The starting design was a 112-residue nanobody directed at a group-specific protein from the Bacillus cereus group. It lay across a surface of strands and an adjoining helix, using framework residues as well as its three CDR loops. All structures and effects described here came from a prediction model and may not reflect real binding.

Target sequence: MEIEALIVQPKEDVLICNLPCTLEVFEGVLGGNVSLMDLPYGYVLICKENKGKQINKVILKRNIEDTFIVVKKDGETGSVMGVKEEKDLLVDIFSKEHIVEEDFDVLVNVLC

Starting nanobody: EVQLVESGGGLVQAGGSLRLSCVASGITGRSRFLAWYRQPPGNERDWVATIFNTNPAYADSVKGRFTVSRDNAKNTLYLQMNSLEPEDTATYYCWDVQRNIWGQGTLVTVSS

Modelled complex:
């Protein structure tokens, strides 16, 4: 099963991709084992478990290193799911170098 | 304008090998995220392998037998298929994950 997600590489434009929703694909994109970080409004950052080589973004006061993936989590099941029509707003958010909680507030009008 | 063209399919005996090629042209020649899918006769299209930059990922059913690779100079994606089984019989498709563009497919038939 495929999901639509953001892939954010250091110093590269944010990509929107349809990718197989499997651990193997996430590990392949990241080049290593994965770790999860919760984001506002039910989004999840899938990032490298181990220390990376370079800082990509500062997100919620944390240094996020190397490539990461942005997905959504189902509030009822906890399962990973794809982003939807709000994806262009997410691209705008994750194009910033420093991302604070308030940056996600643009999503309120689309999600309601 | 032709985007993705698969080749290399054919009839092969069980235990044999084939190498599939997918030539990417135009805008797909710059994509970082490519995939192989297959559609067995009378069934849905299934994921086989992805490659993001140089990092591959594989479905469990093909791990250890199939190898995905790419040659950026030739804009060509490869799928090396070894130890083929009758269950590998399918039409194989190249997919540009970033641009959501599919090739026409190449038929692989594995006889017992």
């Amino acid at each position: 099963m495929e999901i639509e997600a953001l892939i954010v590489q250091p110093k590269e434009d944010v990509l929107i991709c349809n990718l197989p929703c499997t651990l193997e694909v996430f590990e392949g994109v990241l080049g290593g084992n994965v770790s999860l970080m919760d984001l506002p409004y039910g989004y999840v950052l899938i990032c490298k478990e181990n220390k990376g080589k370079q800082i990509n973004k500062v997100i919620l006061k944390r240094n996020i290193e190397d490539t990461f993936i942005v997905v959504k989590k189902d509030g009822e099941t906890g399962s990973v799911m794809g982003v939807k029509e709000e994806k262009d707003l997410l691209v705008d958010i994750f194009s910033k170098e420093h991302i604070v909680e308030e940056d996600f507030d643009v999503l309120v009008n689309v999600l309601c | 304008e032709v985007q993705l063209v698969e080749s290399g399919g054919g009839l092969v005996q069980a235990g044999g090998s084939l190498r599939l090629s997918c030539v990417a042209s135009g805008i797909t020649g710059r994509s970082r995220f490519l995939a192989w899918y297959r559609q067995p006769p009378g069934n849905e299209r299934d994921w086989v392998a992805t490659i993001f930059n140089t990092n591959p990922a594989y479905a469990d059913s093909v791990k250890g037998r199939f190898t995905v690779s790419r040659d950026n100079a030739k804009n060509t994606l490869y799928l090396q298929m070894n130890s083929l089984e009758p269950e590998d019989t399918a039409t194989y498709y190249c997919w540009d994950v970033q641009r959501n563009i599919w090739g026409q497919g190449t038929l692989v038939t594995v006889s017992s």

Residues are numbered sequentially along each chain, not by an antibody scheme. In CDR1, F33 rested in a hydrophobic patch formed by target I7, C17, L19 and V29, while R32 made a hydrogen bond to target Q9 and a salt bridge to target E12. In CDR2, T50 lay against target P20, F52 against target I7, Q9 and V29, and A57 against target E24 and V25, and N55 bonded to the backbone of target G28. In CDR3, W95 met target N18 and Q98 met target L15. From the framework, Y37 bonded to target E2, W47 covered target P20 and V25, and K63 paired with target E24, which also had the like charge of D60 nearby.

Each variant was compared with the parent sequence, meaning the best design up to that point. All replacements were in the nanobody.

The replacement G29L, in CDR1, was predicted to diminish binding. The glycine had made no lasting contact with the target, and the variant could not be placed with confidence, so the contacts offered no explanation.

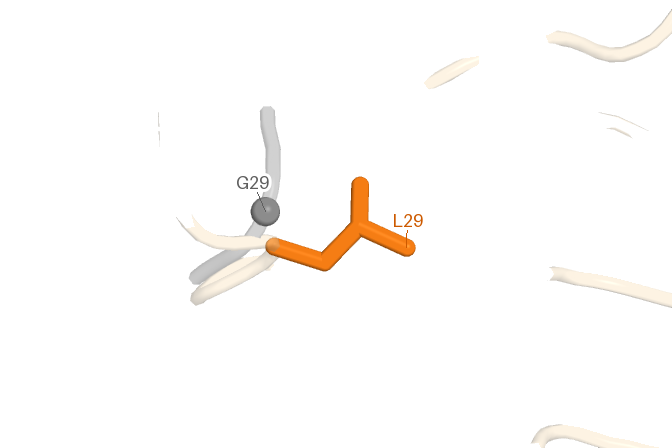
G29L laid onto the earlier design's pose, with no target residue close enough to draw; close-ups show the old side chain in gray, the new one in orange and target residues in blue. In every panel, a dashed line is a polar contact in that particular model; a bond that most other predictions lack is treated as absent in the text.

With P56S, Y58W and W95Y together, the modelled interface deteriorated sharply. In CDR2, P56 and Y58 had only grazed target G28 and E24, respectively, whereas W95 had leaned on target N18. No reliable binding mode emerged, and the loss could not be assigned to any one replacement.

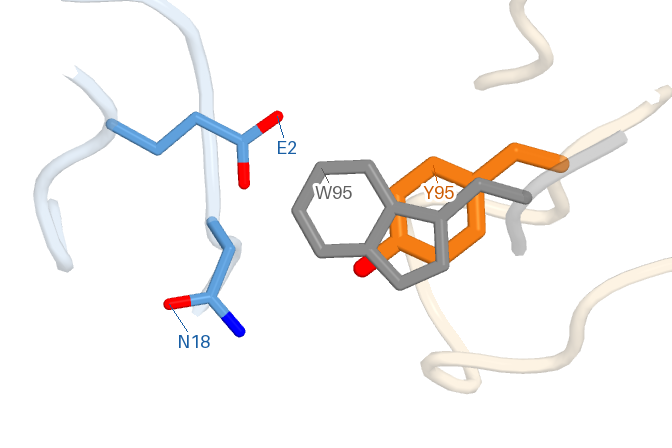
W95Y beside target E2 and N18.

Predicted affinity fell steeply with F33H, and the model no longer settled on a pose. Histidine keeps a flat ring but is much more polar than phenylalanine, and probably suited the nonpolar surroundings of target I7, C17, L19 and V29 poorly.

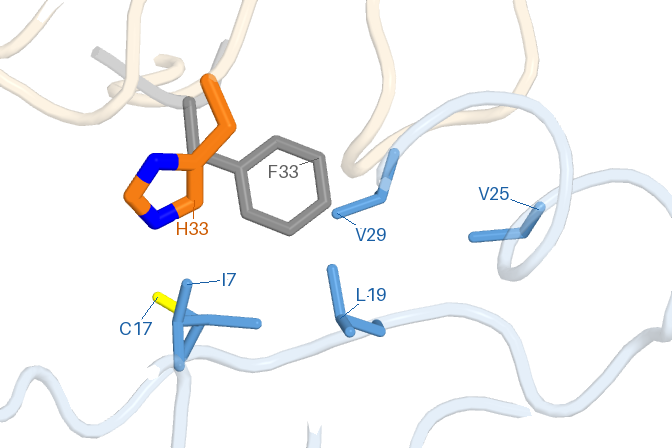
F33H among target I7, C17, L19, V25 and V29.

The CDR2 combination N55T, P56S and Y58W was predicted to be very harmful, and its placement was uncertain. Threonine may have been too short to keep the hydrogen bond from N55 to the backbone of target G28. However, P56S and Y58W had also been present in an earlier unfavorable variant and could equally have been responsible.

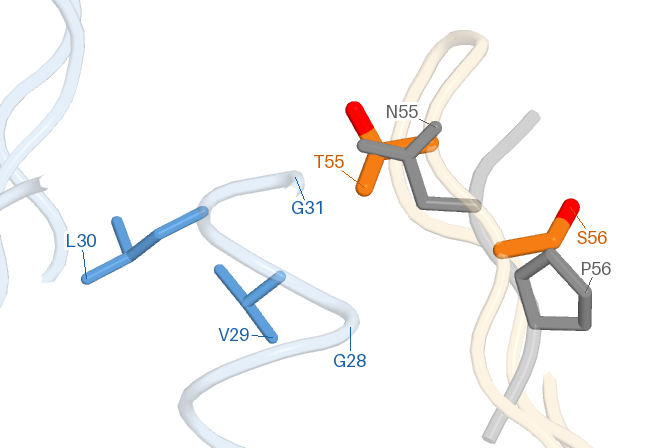
N55T and P56S near target G28, V29, L30 and G31.

F33Y, T50M and N55D were together predicted to diminish binding greatly, again without a dependable pose. They added a hydroxyl at the hydrophobic patch, a longer side chain beside target P20, and a negative charge next to the backbone of target G28. Any of these might have been costly.

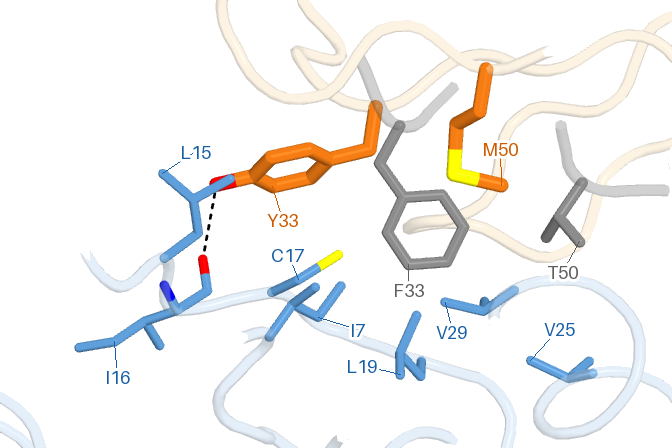
F33Y and T50M with target I7, L15, I16, C17, L19, V25 and V29.

With L34N, in CDR1, the modelled interface improved. Neither leucine nor asparagine held a contact with the target, but binder R30 gained a salt bridge to target E12, and W47 now reached target T22. The effect was presumably indirect, perhaps through a shift in how the loop sat. This variant became the parent sequence.

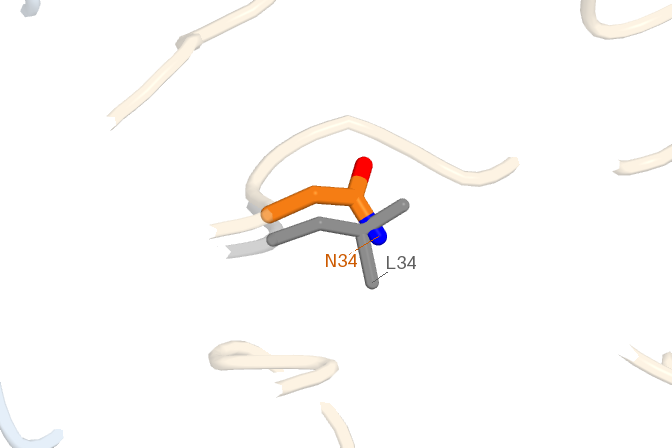
L34N, with no target residue close enough to draw.

On this background, F33L was predicted to be very harmful, and no convincing complex formed. Leucine is hydrophobic but smaller than phenylalanine, and in this setting it may have been unable to span the patch from target I7 to V29.

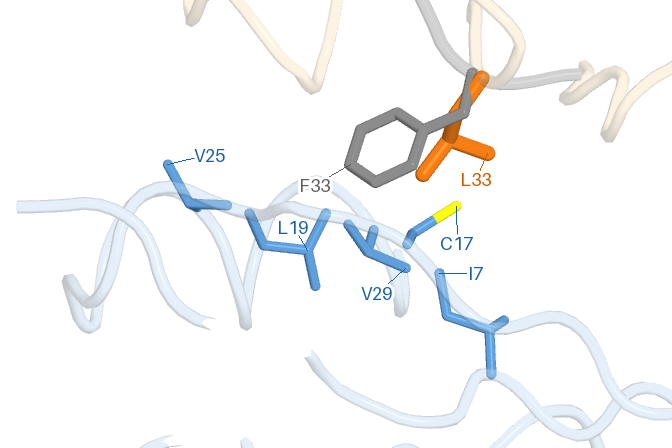
F33L facing target I7, C17, L19, V25 and V29.

N53R, in CDR2, brought a large fall in predicted affinity. The asparagine had merely brushed target Q9, and with no trustworthy pose for the arginine variant, the cause remained unclear.

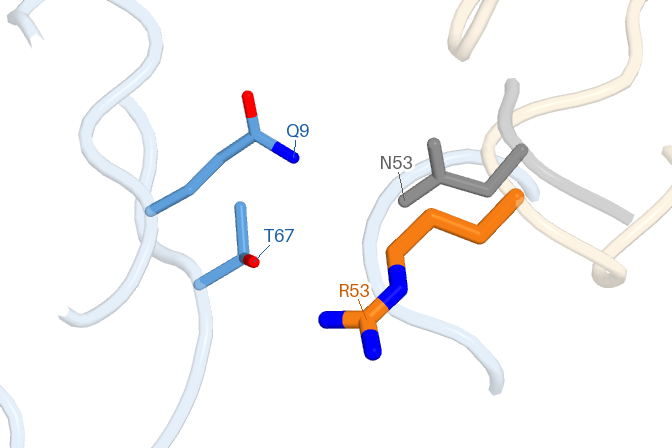
N53R near target Q9 and T67.

G29L, N53R and V97G in combination were predicted to boost binding. In CDR3, V97 had rested against target C17, whereas G97 hydrogen-bonded to target N18, including a bond from backbone to backbone. Removing the branched side chain plausibly let the loop approach the target strand. R53 bonded to target Q9, L29 stayed clear of the target, and F33 and Q98 gained contact with target V25 and C17, respectively. The gain came even though R30 and R32 lost their salt bridges to target E12 and R32 lost its bond to target Q9.

Since G29L and N53R had each been unfavorable alone, V97G was the likeliest source of the benefit, but it was never tested by itself. All three were carried into the parent sequence.

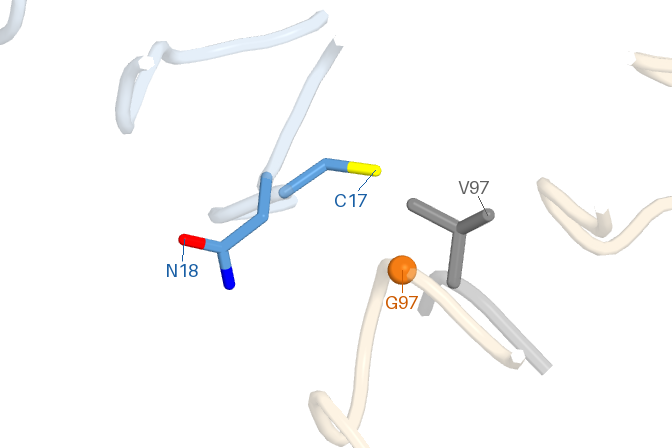
V97G beside target C17 and N18.

F33L, applied to this new parent sequence, was predicted to be harmless, with little change either way. Phenylalanine had touched target C17, L19, P20, V25 and V29, and leucine kept only C17 and L19. Its neighbors appeared to compensate: binder T50 moved from target P20 to V25, W95 took up P20, and R53 formed a salt bridge with target E12. The new backbone pairing in CDR3 may have made the design less dependent on the ring. The parent sequence stayed as it was.

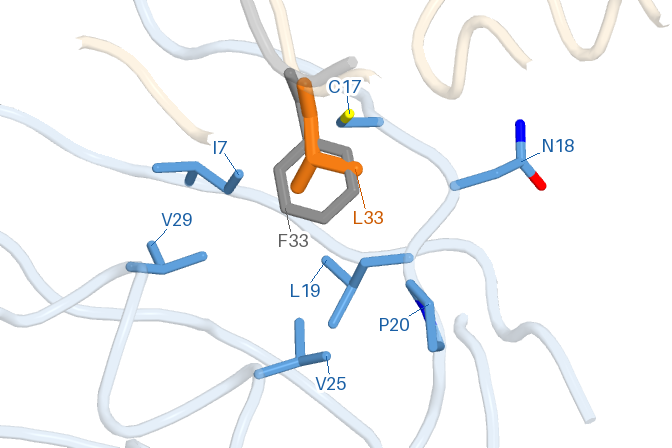
F33L with target I7, C17, N18, L19, P20, V25 and V29.

The modelled interface deteriorated badly with Q98D, leaving the nanobody without a well-defined position. The glutamine had lain against target C17, and a shorter, charged aspartate was probably hard to accommodate on this largely nonpolar stretch of strand.

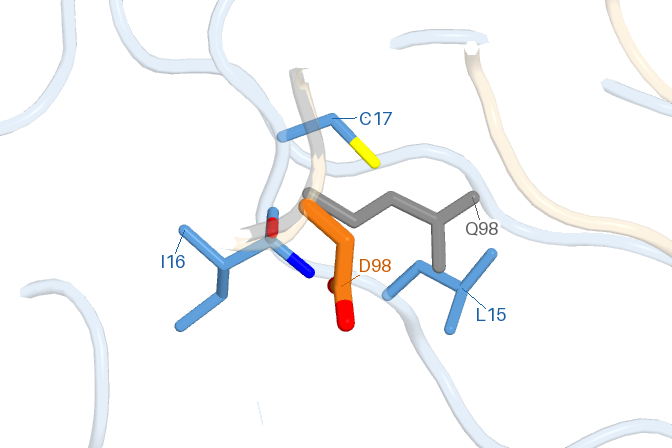
Q98D next to target L15, I16 and C17.

Predicted affinity rose with R32S, F33L and N100D. By now R32 had no persistent contact with the target, and neither did the serine, while CDR3 position 100 only skimmed target N18 before and after. L33 rested on target L19 alone, but W95 spread onto target L19 and P20, T50 shifted from target P20 to V25, and Q98 left target C17. Because F33L alone had been neutral, the gain presumably needed R32S, N100D or both, although their contacts did not show why. The set became the parent sequence.

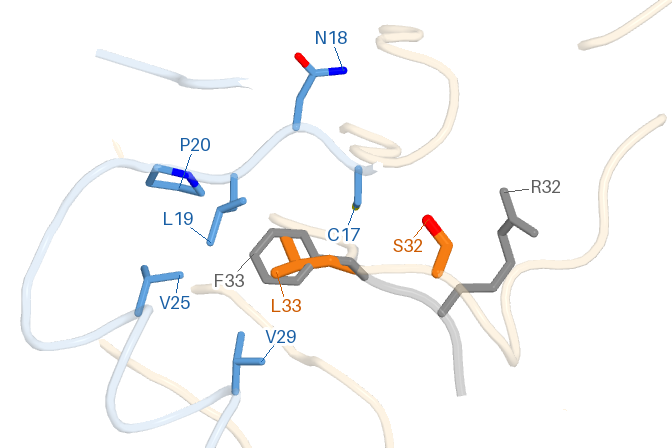
F33L and R32S with target C17, N18, L19, P20, V25 and V29.

S31N, in CDR1, left predicted affinity essentially unchanged and was not retained. Both small polar side chains made only glancing contact with target L15, consistent with a peripheral position.

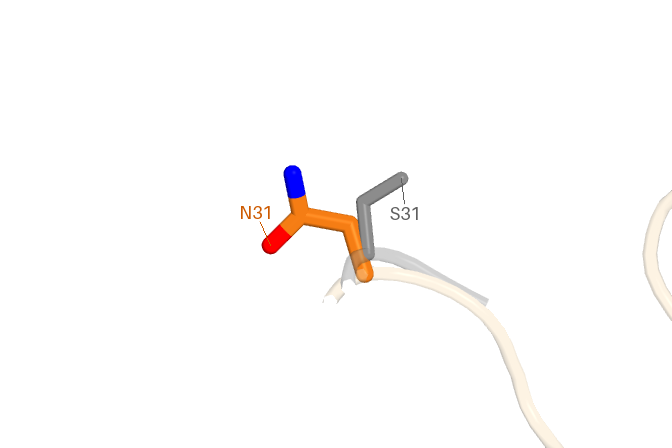
S31N, with no target residue close enough to draw.

L33S, R53N and P56V were jointly predicted to be harmful. Serine only grazed target C17, L19 and V29, where leucine had sat firmly on L19. N53 bonded to target Q9, which R53 had by then only brushed, and V56 remained as marginal as the proline. Binder F52 lost target L15, and N55 moved its hydrogen bond from the backbone of target G28 to that of V29. Poorer hydrophobic filling was a plausible cause, though it was not isolated.

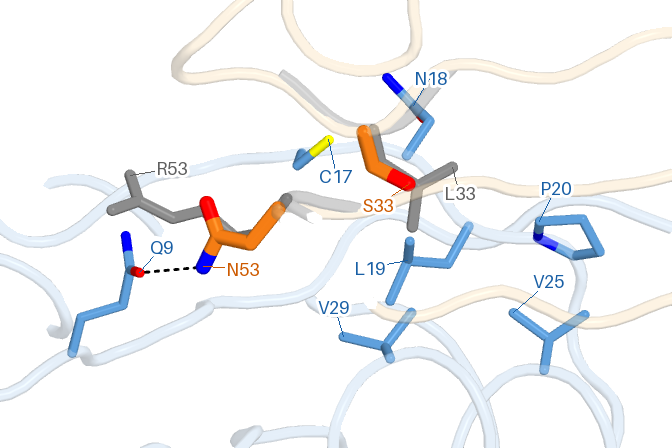
L33S and R53N with target Q9, C17, N18, L19, P20, V25 and V29.

W95I was predicted to diminish binding. The broad indole ring had covered target E2, N18, L19 and P20, and isoleucine kept none of these contacts. Binder G97 also lost part of its hydrogen bonding to target N18, and Q98 lost target L15, suggesting that the tryptophan helped hold CDR3 against the strand.

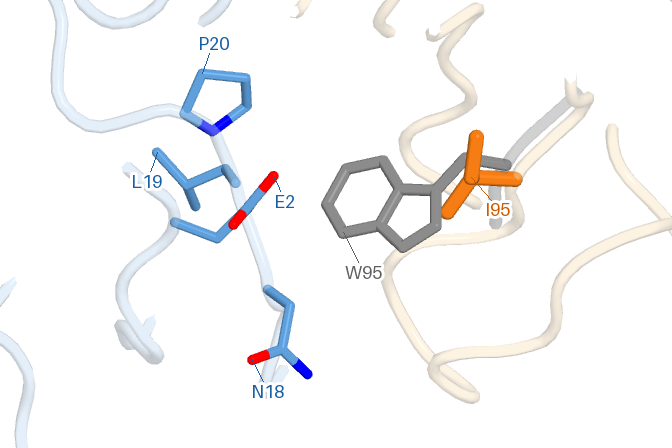
W95I facing target E2, N18, L19 and P20.

With the reversion L33F, predicted affinity fell sharply. The ring touched more of the target than leucine had, adding P20, V25 and V29 to L19. However, W95 lost target L19, T50 moved from target V25 back to P20, and Q98 exchanged target L15 for C17. The larger side chain seemed to compete with its neighbors, but similar shifts had been neutral earlier, so the contacts did not fully explain the penalty.

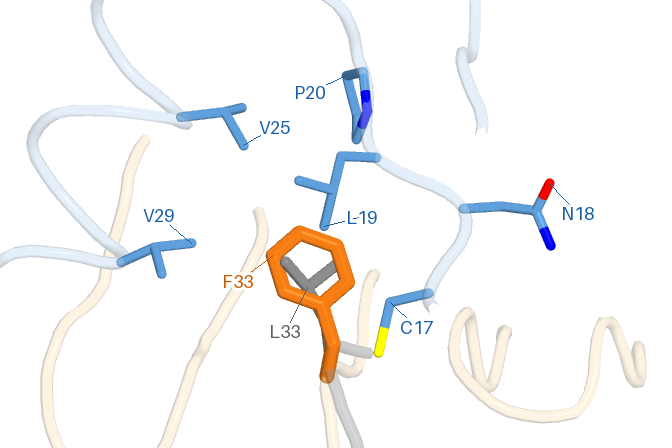
L33F among target C17, N18, L19, P20, V25 and V29.

Under L33M, R53G and G97P, the modelled interface deteriorated markedly. Methionine reached target C17 as well as L19, while G53 lost the arginine's light contact with target Q9 and E12. P97 lay against target N18 and kept a hydrogen bond to it, but the backbone-to-backbone bond disappeared, as might be expected of a residue with no amide hydrogen. T50, F52 and W95 also lost target V25, L15 and L19, respectively. The proline was a reasonable suspect, though it was not tested alone.

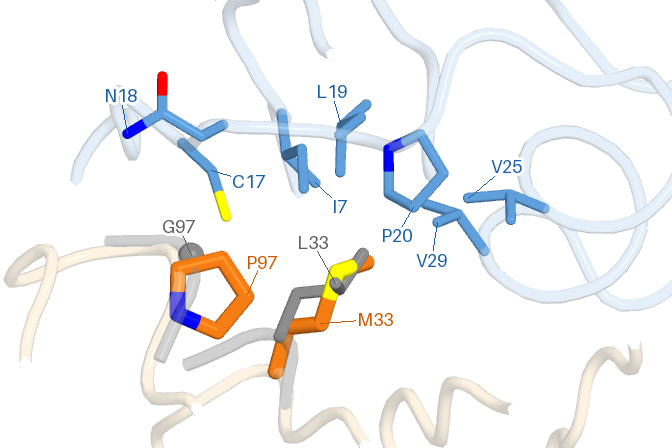
L33M and G97P with target I7, C17, N18, L19, P20, V25 and V29.

The best design overall carried G29L, R32S, F33L, L34N, N53R, V97G and N100D. Its interface was modelled with confidence, and its predicted binding was far better than that of the starting nanobody.

Final nanobody: EVQLVESGGGLVQAGGSLRLSCVASGITLRSSLNAWYRQPPGNERDWVATIFRTNPAYADSVKGRFTVSRDNAKNTLYLQMNSLEPEDTATYYCWDGQRDIWGQGTLVTVSS

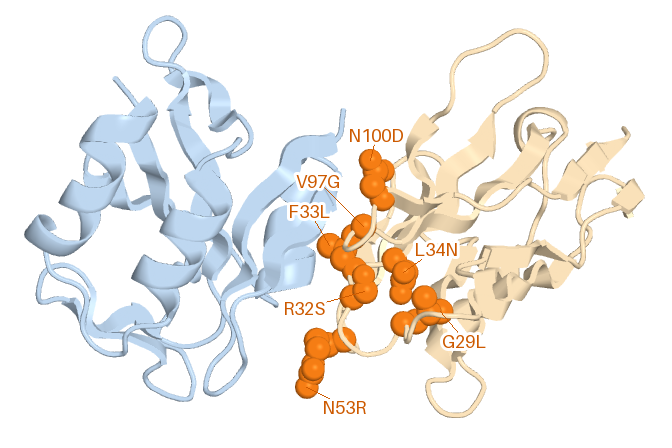
The whole final complex, with the target in pale blue, the nanobody in pale orange and side chains that differ from the start as orange spheres.

For this target, the predictions favor nonpolar coverage of its strands and helix, together with backbone pairing at target N18. In the binder, that means a broad tryptophan at 95 over target E2 and N18 to P20, glycine at 97, and an uncharged glutamine at 98 against target L15. Position 33 calls for a hydrophobic side chain sized to its surroundings: phenylalanine in the early designs, leucine in the final one. W47, T50, F52 and A57 complete the packing, while Y37 and N55 supply hydrogen bonds to target E2 and G28, although none of these was varied alone. Salt bridges to target E12 appear dispensable.

The predictions weigh against polar residues at 33, isoleucine at 95, aspartate at 98 and probably proline at 97. They also caution against judging a replacement by its own contacts or on a single background, since remote positions mattered and the same change could be harmful in one sequence and part of an improvement in another.